# Side-chain substitutions in a minibinder against a bacterial SprT-like protein

The surface covered by the binder was rich in basic and aromatic residues. It ran from a group of short strands, across a loop carrying lysine, threonine and arginine, to a nonpolar stretch near the C-terminus. The target was a bacterial SprT-like family protein, and the 87-residue minibinder met it mainly through helix 2, helix 3 and the loop between them.

Target sequence: MTKWERVIGVEVAGMYVRRMKTRWGSCNSNAKTIRLNTDLAKKPPECLEYIMVHEMVHILEPTHNERFQNWMHQFMPDWPHRRQLLNRLPVRHEDWEY

Starting binder: QSLRPMTPADFRRLWRLIRRRLRREGYSARELRDARRFFTRWQAGYLEDTEDAANAKEEGGSYNASFDDNYWDALDSIKAFLRALRQ

A model of the two together, with the target as the first chain:
Amino acid sequence: MTKWERVIGVEVAGMYVRRMKTRWGSCNSNAKTIRLNTDLAKKPPECLEYIMVHEMVHILEPTHNERFQNWMHQFMPDWPHRRQLLNRLPVRHEDWEY
Amino acid sequence: QSLRPMTPADFRRLWRLIRRRLRREGYSARELRDARRFFTRWQAGYLEDTEDAANAKEEGGSYNASFDDNYWDALDSIKAFLRALRQ
């Protein structure tokens, strides 16, 4: 867990596990805090790791721009695969009627 | 632009952009209706997530998402939902 803080060069002030209906994670970049969705426990561990890195990089770059993408490529080159694996079903798919 | 809460007008704009994108990608009228119903539920969930973040003392009440982030997140979720319906 703390290895990514060292790799990315950020210090996370707080990390919270919360139920969320629309997101896998979120970051308050001013407070340097991260939320992770409880539903990530149901996914392969690679998905949790991807979301942690994604939200930690938001401490460096709050928006999804070229700089953010360059950081993600540097820290986790296979992030597109992990995102695709995570997004096979929508957040909280058990709550949806098919 | 700074990160701010979504307004009702923001959600209407978000849906219009998503609907336009789905049409260009060749989704059917039925799929667009299903996507609209999904988006209504997604919007309600987003507002609940925002309220939960505002009540969390440890985070200072801020929800770190731009309009563009919301667009891609909603679009990805809608496409996943529509794929699940085909099966």
């Amino acid at each position: 867990m703390t290895k990514w803080e060292r790799v990315i060069g950020v210090e996370v002030a707080g990390m919270y596990v919360r139920r969320m209906k629309t997101r896998w994670g979120s970051c308050n970049s001013n407070a340097k805090t991260i939320r992770l969705n409880t539903d990530l426990a149901k996914k392969p561990p690679e998905c949790l790791e991807y979301i942690m890195v994604h939200e930690m990089v938001h401490i460096l770059e709050p928006t999804h721009n070229e700089r953010f993408q360059n950081w993600m490529h540097q820290f986790m080159p296979d992030w597109p695969h992990r995102r695709q694996l995570l997004n096979r079903l929508p957040v909280r798919h058990e709550d949806w009627e098919y | 632009q700074s990160l701010r809460p979504m307004t009702p007008a923001d959600f209407r704009r978000l849906w219009r952009l998503i609907r336009r994108r789905l049409r260009r990608e060749g989704y059917s009228a039925r799929e667009l209706r299903d996507a609209r119903r999904f988006f209504t539920r997604w919007q309600a969930g987003y507002l609940e997530d925002t309220e939960d973040a505002a009540n969390a003392k440890e985070e200072g009440g801020s929800y770190n998402a731009s309009f563009d982030d919301n667009y891609w997140d909603a679009l990805d979720s809608i496409k996943a939902f529509l794929r699940a319906l085909r099966q």

All structures and binding outcomes here were computed, not measured. Each variant was built on and compared with the reference, meaning the best design up to that point.

## 1. R41A, E59A and D76N

The predicted verdict on R41A, E59A and D76N was reduced binding. The three original residues had formed salt bridges with target E97, R35 and R83, respectively, and R41 and E59 had also lain against target W96 and Y16. The variant could not be placed reliably. Removing three ion pairs was a plausible cause, but their individual costs were not separable.

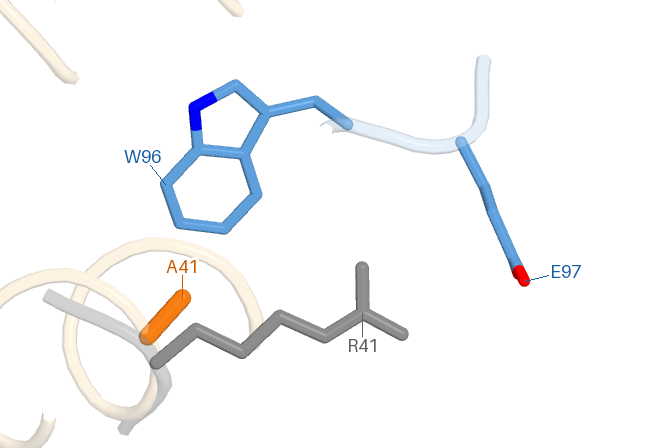
R41A near target W96 and E97, overlaid on the earlier pose, with the old side chain gray, the new one orange and target residues blue. Dashes in these pictures mark polar contacts in a single prediction; the text follows the consensus of the predictions, so the two can differ.

## 2. S62L, D69H and N70W

The set S62L, D69H and N70W underperformed the reference in predicted binding. Binder S62 had only grazed target N28, but early in helix 3, D69 and N70 had hydrogen-bonded to target H64 and R23. No dependable pose emerged. Bulkier side chains may have disrupted this polar patch, though no single substitution could be blamed.

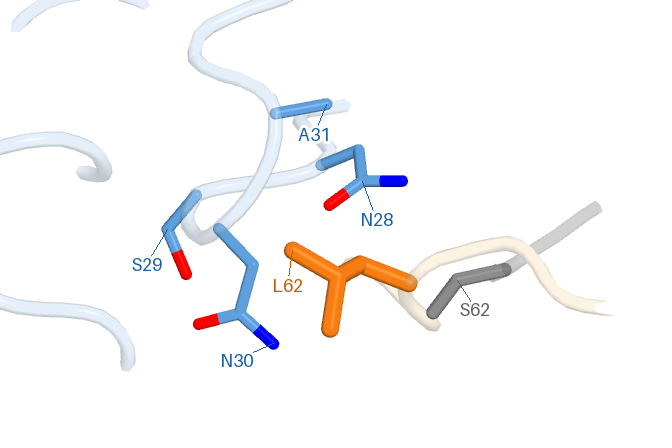
S62L overlaid on the earlier pose, near target N28, S29, N30 and A31.

## 3. A84T

With A84T applied, predicted binding was maintained. The alanine, late in helix 3, had rested on target Y98, whereas threonine only brushed target R88, L89 and P90. Binder L85 lost its Y98 contact too, which suggested that this edge of the interface had some slack. The substitution was not kept.

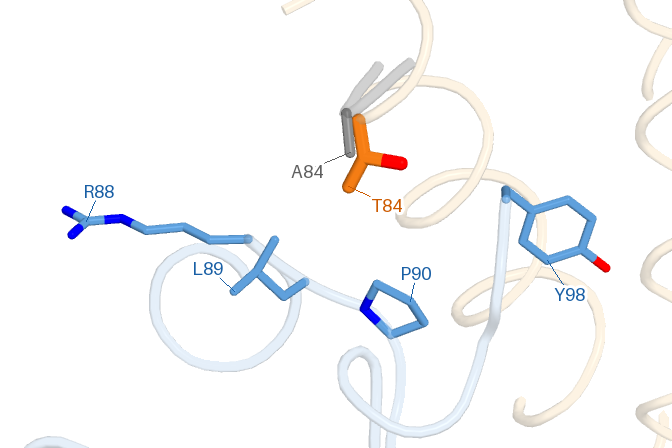
A84T with target R88, L89, P90 and Y98.

## 4. W42L

When W42L went into the binder, modelled affinity fell. The helix 2 tryptophan had packed against target T22, and with leucine the binding mode became uncertain. Leucine is hydrophobic too, so the indole's broad face or its hydrogen-bonding NH probably mattered.

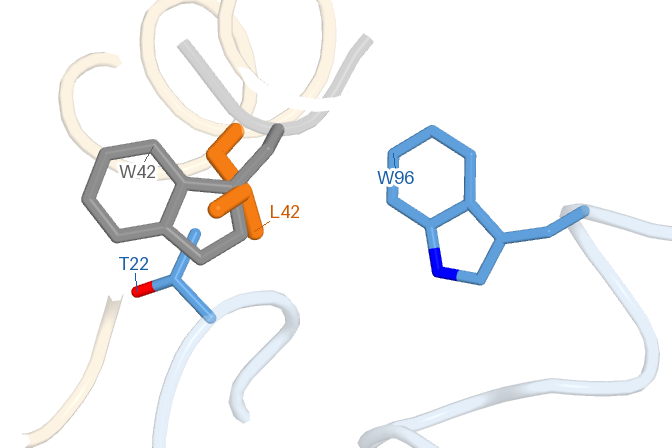
W42L with target T22 and W96.

## 5. F38R, D49N and E59D

For F38R, D49N and E59D, the computed verdict was weaker binding, and no reliable complex was obtained. In helix 2, F38 had covered target P90 and W96, while D49 had hydrogen-bonded to the backbone of target K21 and T22 and to the T22 side chain. Loop residue E59 had paired with target R35. Putting charge on a nonpolar patch or altering a hydrogen-bond acceptor could each have been costly, but the combination left this unresolved.

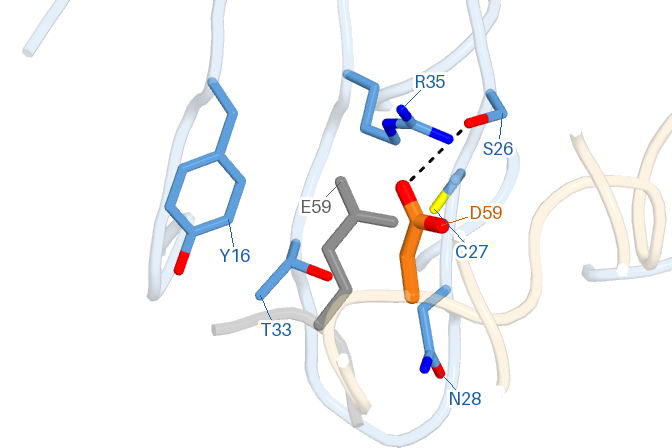
E59D with target Y16, N28, T33, R35 and nearby residues.

## 6. E48Q

E48Q matched the reference in predicted binding. The helix 2 glutamate had both packed against target K21 and formed a salt bridge with it, and glutamine kept only the packing. That ion pair apparently contributed little, and the starting design remained the reference.

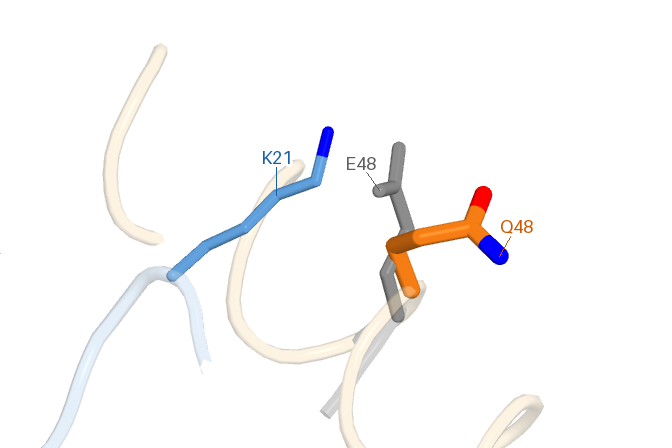
E48Q beside target K21.

## 7. E59D

With E59D applied alone, binding was predicted to be enhanced. Glutamate had reached target Y16 and R35, whereas the shorter aspartate settled against target T33 and hydrogen-bonded to it. Elsewhere, binder F81 gained packing on target W96, and binder Y63 lost its hydrogen bond to target R23.

The shorter reach seemed to suit the target's strands. The result also pointed to F38R, D49N or both as the trouble in variant 5. This design became the reference.

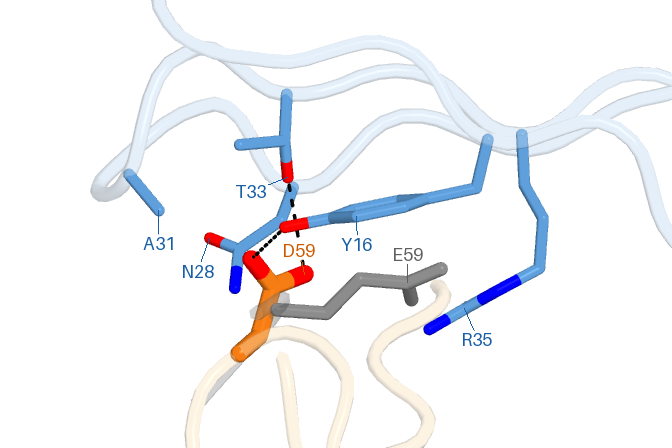
E59D with target Y16, N28, A31, T33 and R35.

## 8. Q1D

When Q1D was introduced, computed affinity held. The binder's N-terminal glutamine had touched target T63, and aspartate found no lasting partner. This contact looked dispensable, and the reference stood.

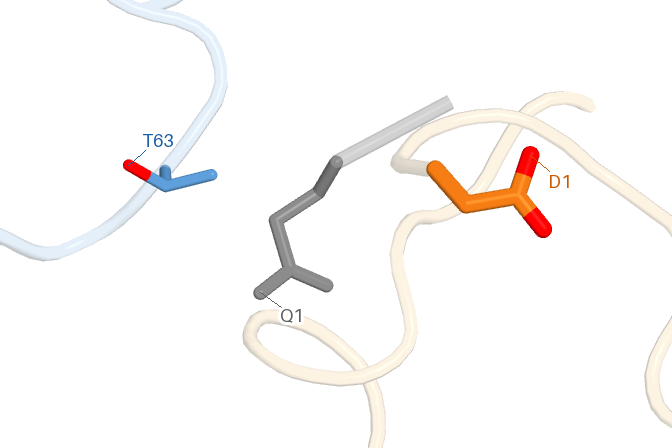
Q1D near target T63.

## 9. S77Q

The predicted verdict on S77Q was greatly improved binding. Serine, midway along helix 3, had scarcely reached target T22, P90 and V91. Glutamine packed against P90 and V91 and hydrogen-bonded to the V91 backbone, and binder Y63 regained its bond to target R23. The longer side chain probably filled a gap while bringing its amide to a main-chain partner. S77Q was carried forward.

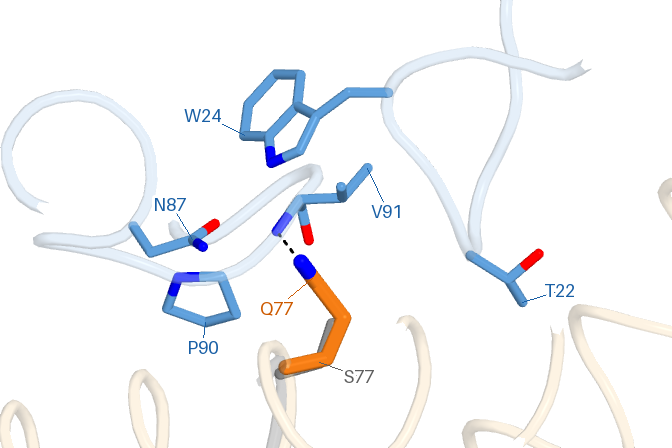
S77Q with target T22, W24, N87, P90 and V91.

## 10. D73N

D73N stood level with the reference in the prediction and was not adopted. This helix 3 position kept its packing on target R23 but lost the salt bridge. Binder D69 took up pairing with R23, and binder D59 paired with target R35, which may have compensated. Binder D68 and D76 meanwhile lost contacts with target H64 and N87, respectively.

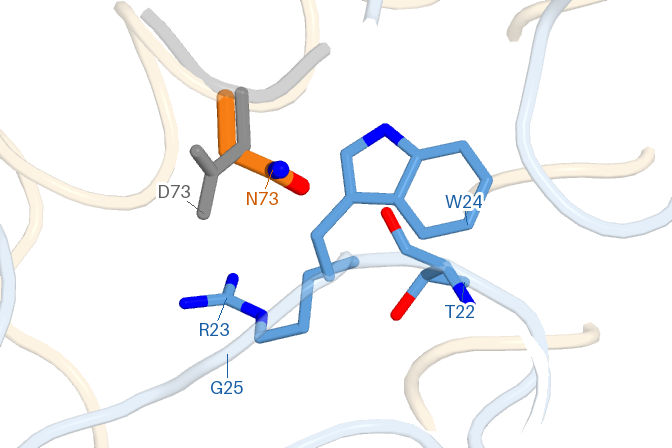
D73N with target T22, R23, W24 and G25.

## 11. F38M, W42L and A53Q

With F38M, W42L and A53Q applied, predicted binding was sharply reduced, and the pose was unreliable. Helix 2 gave up two aromatic rings: F38 had lain on target P90 and W96, and W42 had packed on target T22 and bonded to its backbone. A53 had made only glancing contact with target R35. W42L had already been unfavorable alone and likely contributed, while the shares of the other two were unknown.

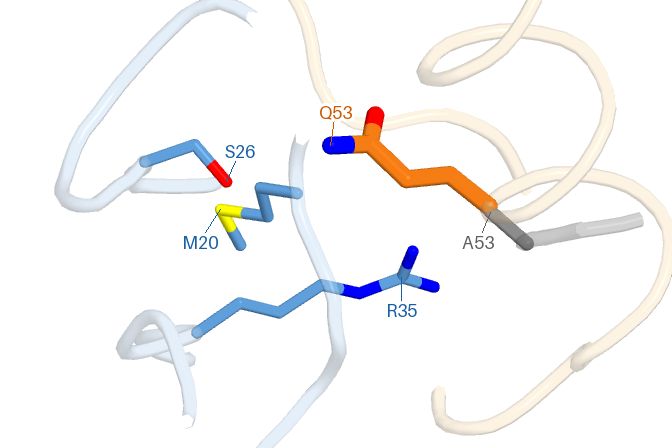
A53Q with target M20, S26 and R35.

## 12. Q77N

When Q77N was put into the binder, modelled affinity dropped. Asparagine retained the packing on target P90 and V91 and the V91 backbone bond, and even added a bond to the target T22 backbone. The contacts therefore did not explain the loss. Since serine had also fared worse, glutamine's length may have allowed a better geometry.

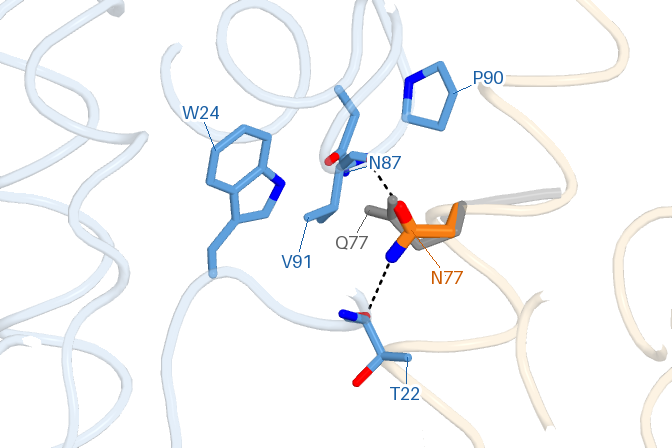
Q77N with target T22, W24, N87, P90 and V91.

## 13. A80V

The computed verdict on A80V was reduced binding. Alanine in helix 3 had sat against target L89 and P90. Valine kept both and added target N87, but binder D68 lost its packing on target H64. The branched side chain may have shifted a closely fitted helix, and valine is also a poorer helix former.

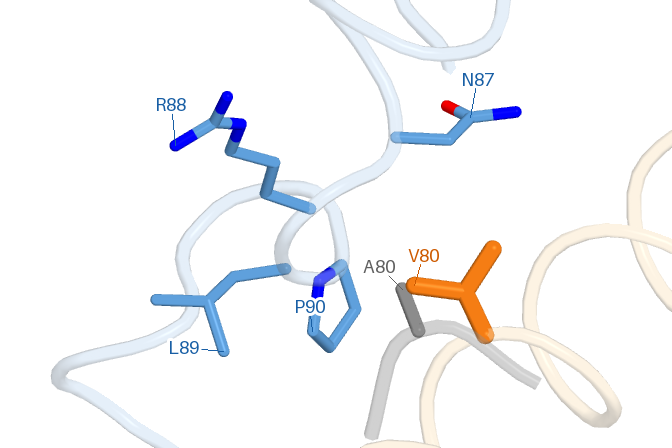
A80V with target N87, R88, L89 and P90.

## 14. S62R

S62R matched the reference in modelled binding. The loop serine had hydrogen-bonded to target R35 through its own backbone, whereas arginine hardly met R35. Binder D59 gained a salt bridge to that residue, perhaps offsetting the loss. Serine was retained.

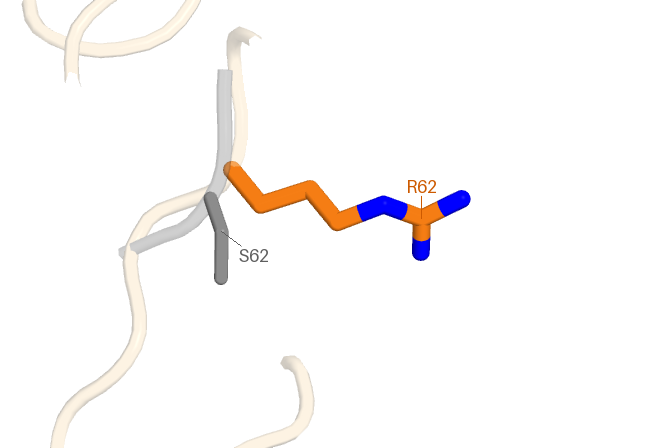
S62R, with no target residue close enough to be drawn.

## 15. Y46I, Y63F and D73N

With Y46I, Y63F and D73N applied, binding was predicted to strengthen. In helix 2, Y46 had only skimmed target T22 and R23, and isoleucine packed against T22. In the loop, Y63 had bonded to target R23 and lain against R35, while phenylalanine, lacking the hydroxyl, lay against target M20 and R23.

N73 again kept its R23 packing and ceded the salt bridge to binder D69. Binder W72 gained packing on target H54 and R83, and binder L3 left target N28. Because D73N alone had been neutral, closer nonpolar packing from the two tyrosine replacements was a reasonable explanation, though neither was isolated. All three entered the reference.

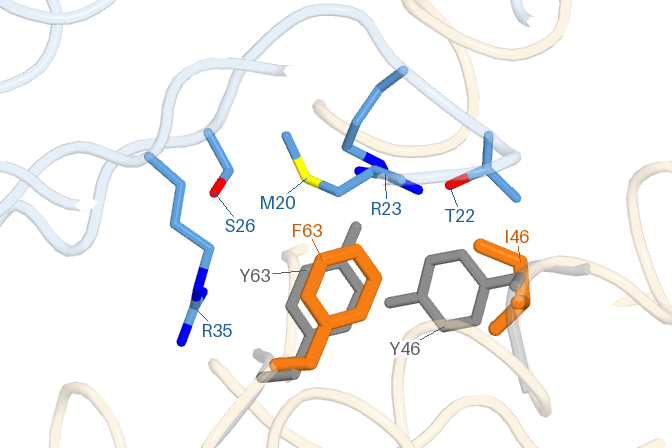
Y63F and Y46I with target M20, T22, R23, S26 and R35.

## 16. D68Y

When D68Y went in, predicted affinity fell steeply. At the start of helix 3, aspartate had packed on target T63 and hydrogen-bonded to both the backbone and side chain of target H64. Tyrosine made only a marginal H64 contact, and binder W72 lost its packing on target H54, H64 and R83. New interactions from binder D59 to target R35 and binder D69 to H64 did not make up for this. The small carboxylate had probably anchored this end of the helix.

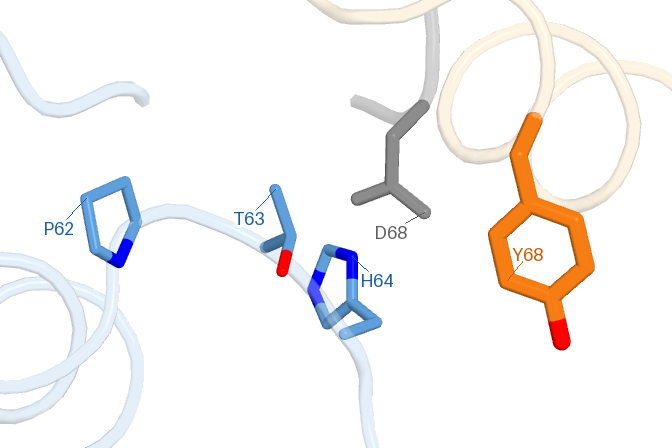
D68Y with target P62, T63 and H64.

## 17. E58D

The predicted verdict on E58D was unchanged binding. Both acids packed on target Y16 and paired with target R18 and R35. The loop's backbone bond to R35 disappeared, while binder Q1 gained contact with target T63. Charge seemed to matter more than length here, and E58 stayed.

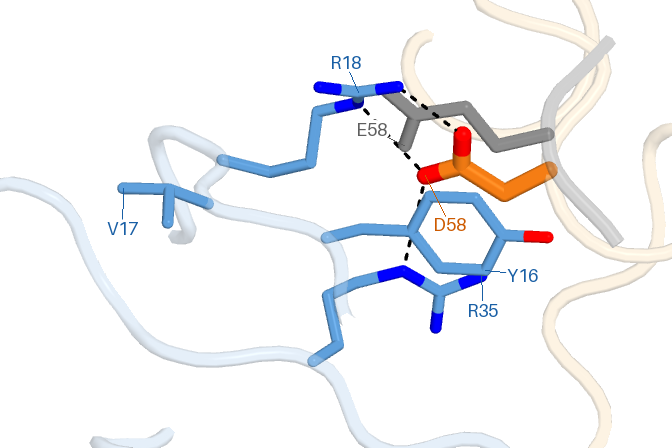
E58D with target Y16, V17, R18 and R35.

## What this target wants from a binder

The best design was variant 15, carrying Y46I, E59D, Y63F, D73N and S77Q. It had a confidently modelled interface and was predicted to bind far better than the starting design.

Final binder: QSLRPMTPADFRRLWRLIRRRLRREGYSARELRDARRFFTRWQAGILEDTEDAANAKEDGGSFNASFDDNYWNALDQIKAFLRALRQ

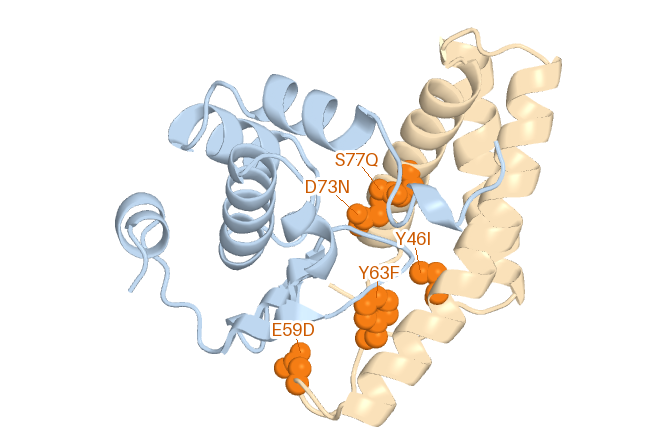
The final complex, with the target pale blue, the binder pale orange and side chains that differ from the start as orange spheres.

Along helix 3, the predictions favored glutamine at binder position 77, reaching the target V91 backbone, and a small alanine at 80 against target L89 and P90. They also favored aspartate at 68, bonded to target H64, with binder W72 packed nearby.

Around the target loop from M20 to R23, they favored tryptophan at binder position 42 and, as a set with N73, nonpolar I46 and F63. In the binder's loop, aspartate was preferred at 59, and either acid served at 58 opposite target R18 and R35. Binder F38, R41, D49, D69, N70 and D76 also carried contacts, but were changed only in unfavorable combinations, so their individual importance remained uncertain.

The models argued against leucine at 42, tyrosine at 68, shorter side chains at 77, valine at 80 and removing several salt bridges at once. Single changes at 1, 48, 62, 73 and 84 were tolerated. Overall, the predictions favored side chains sized to fit closely, with polar groups that could reach the target's backbone.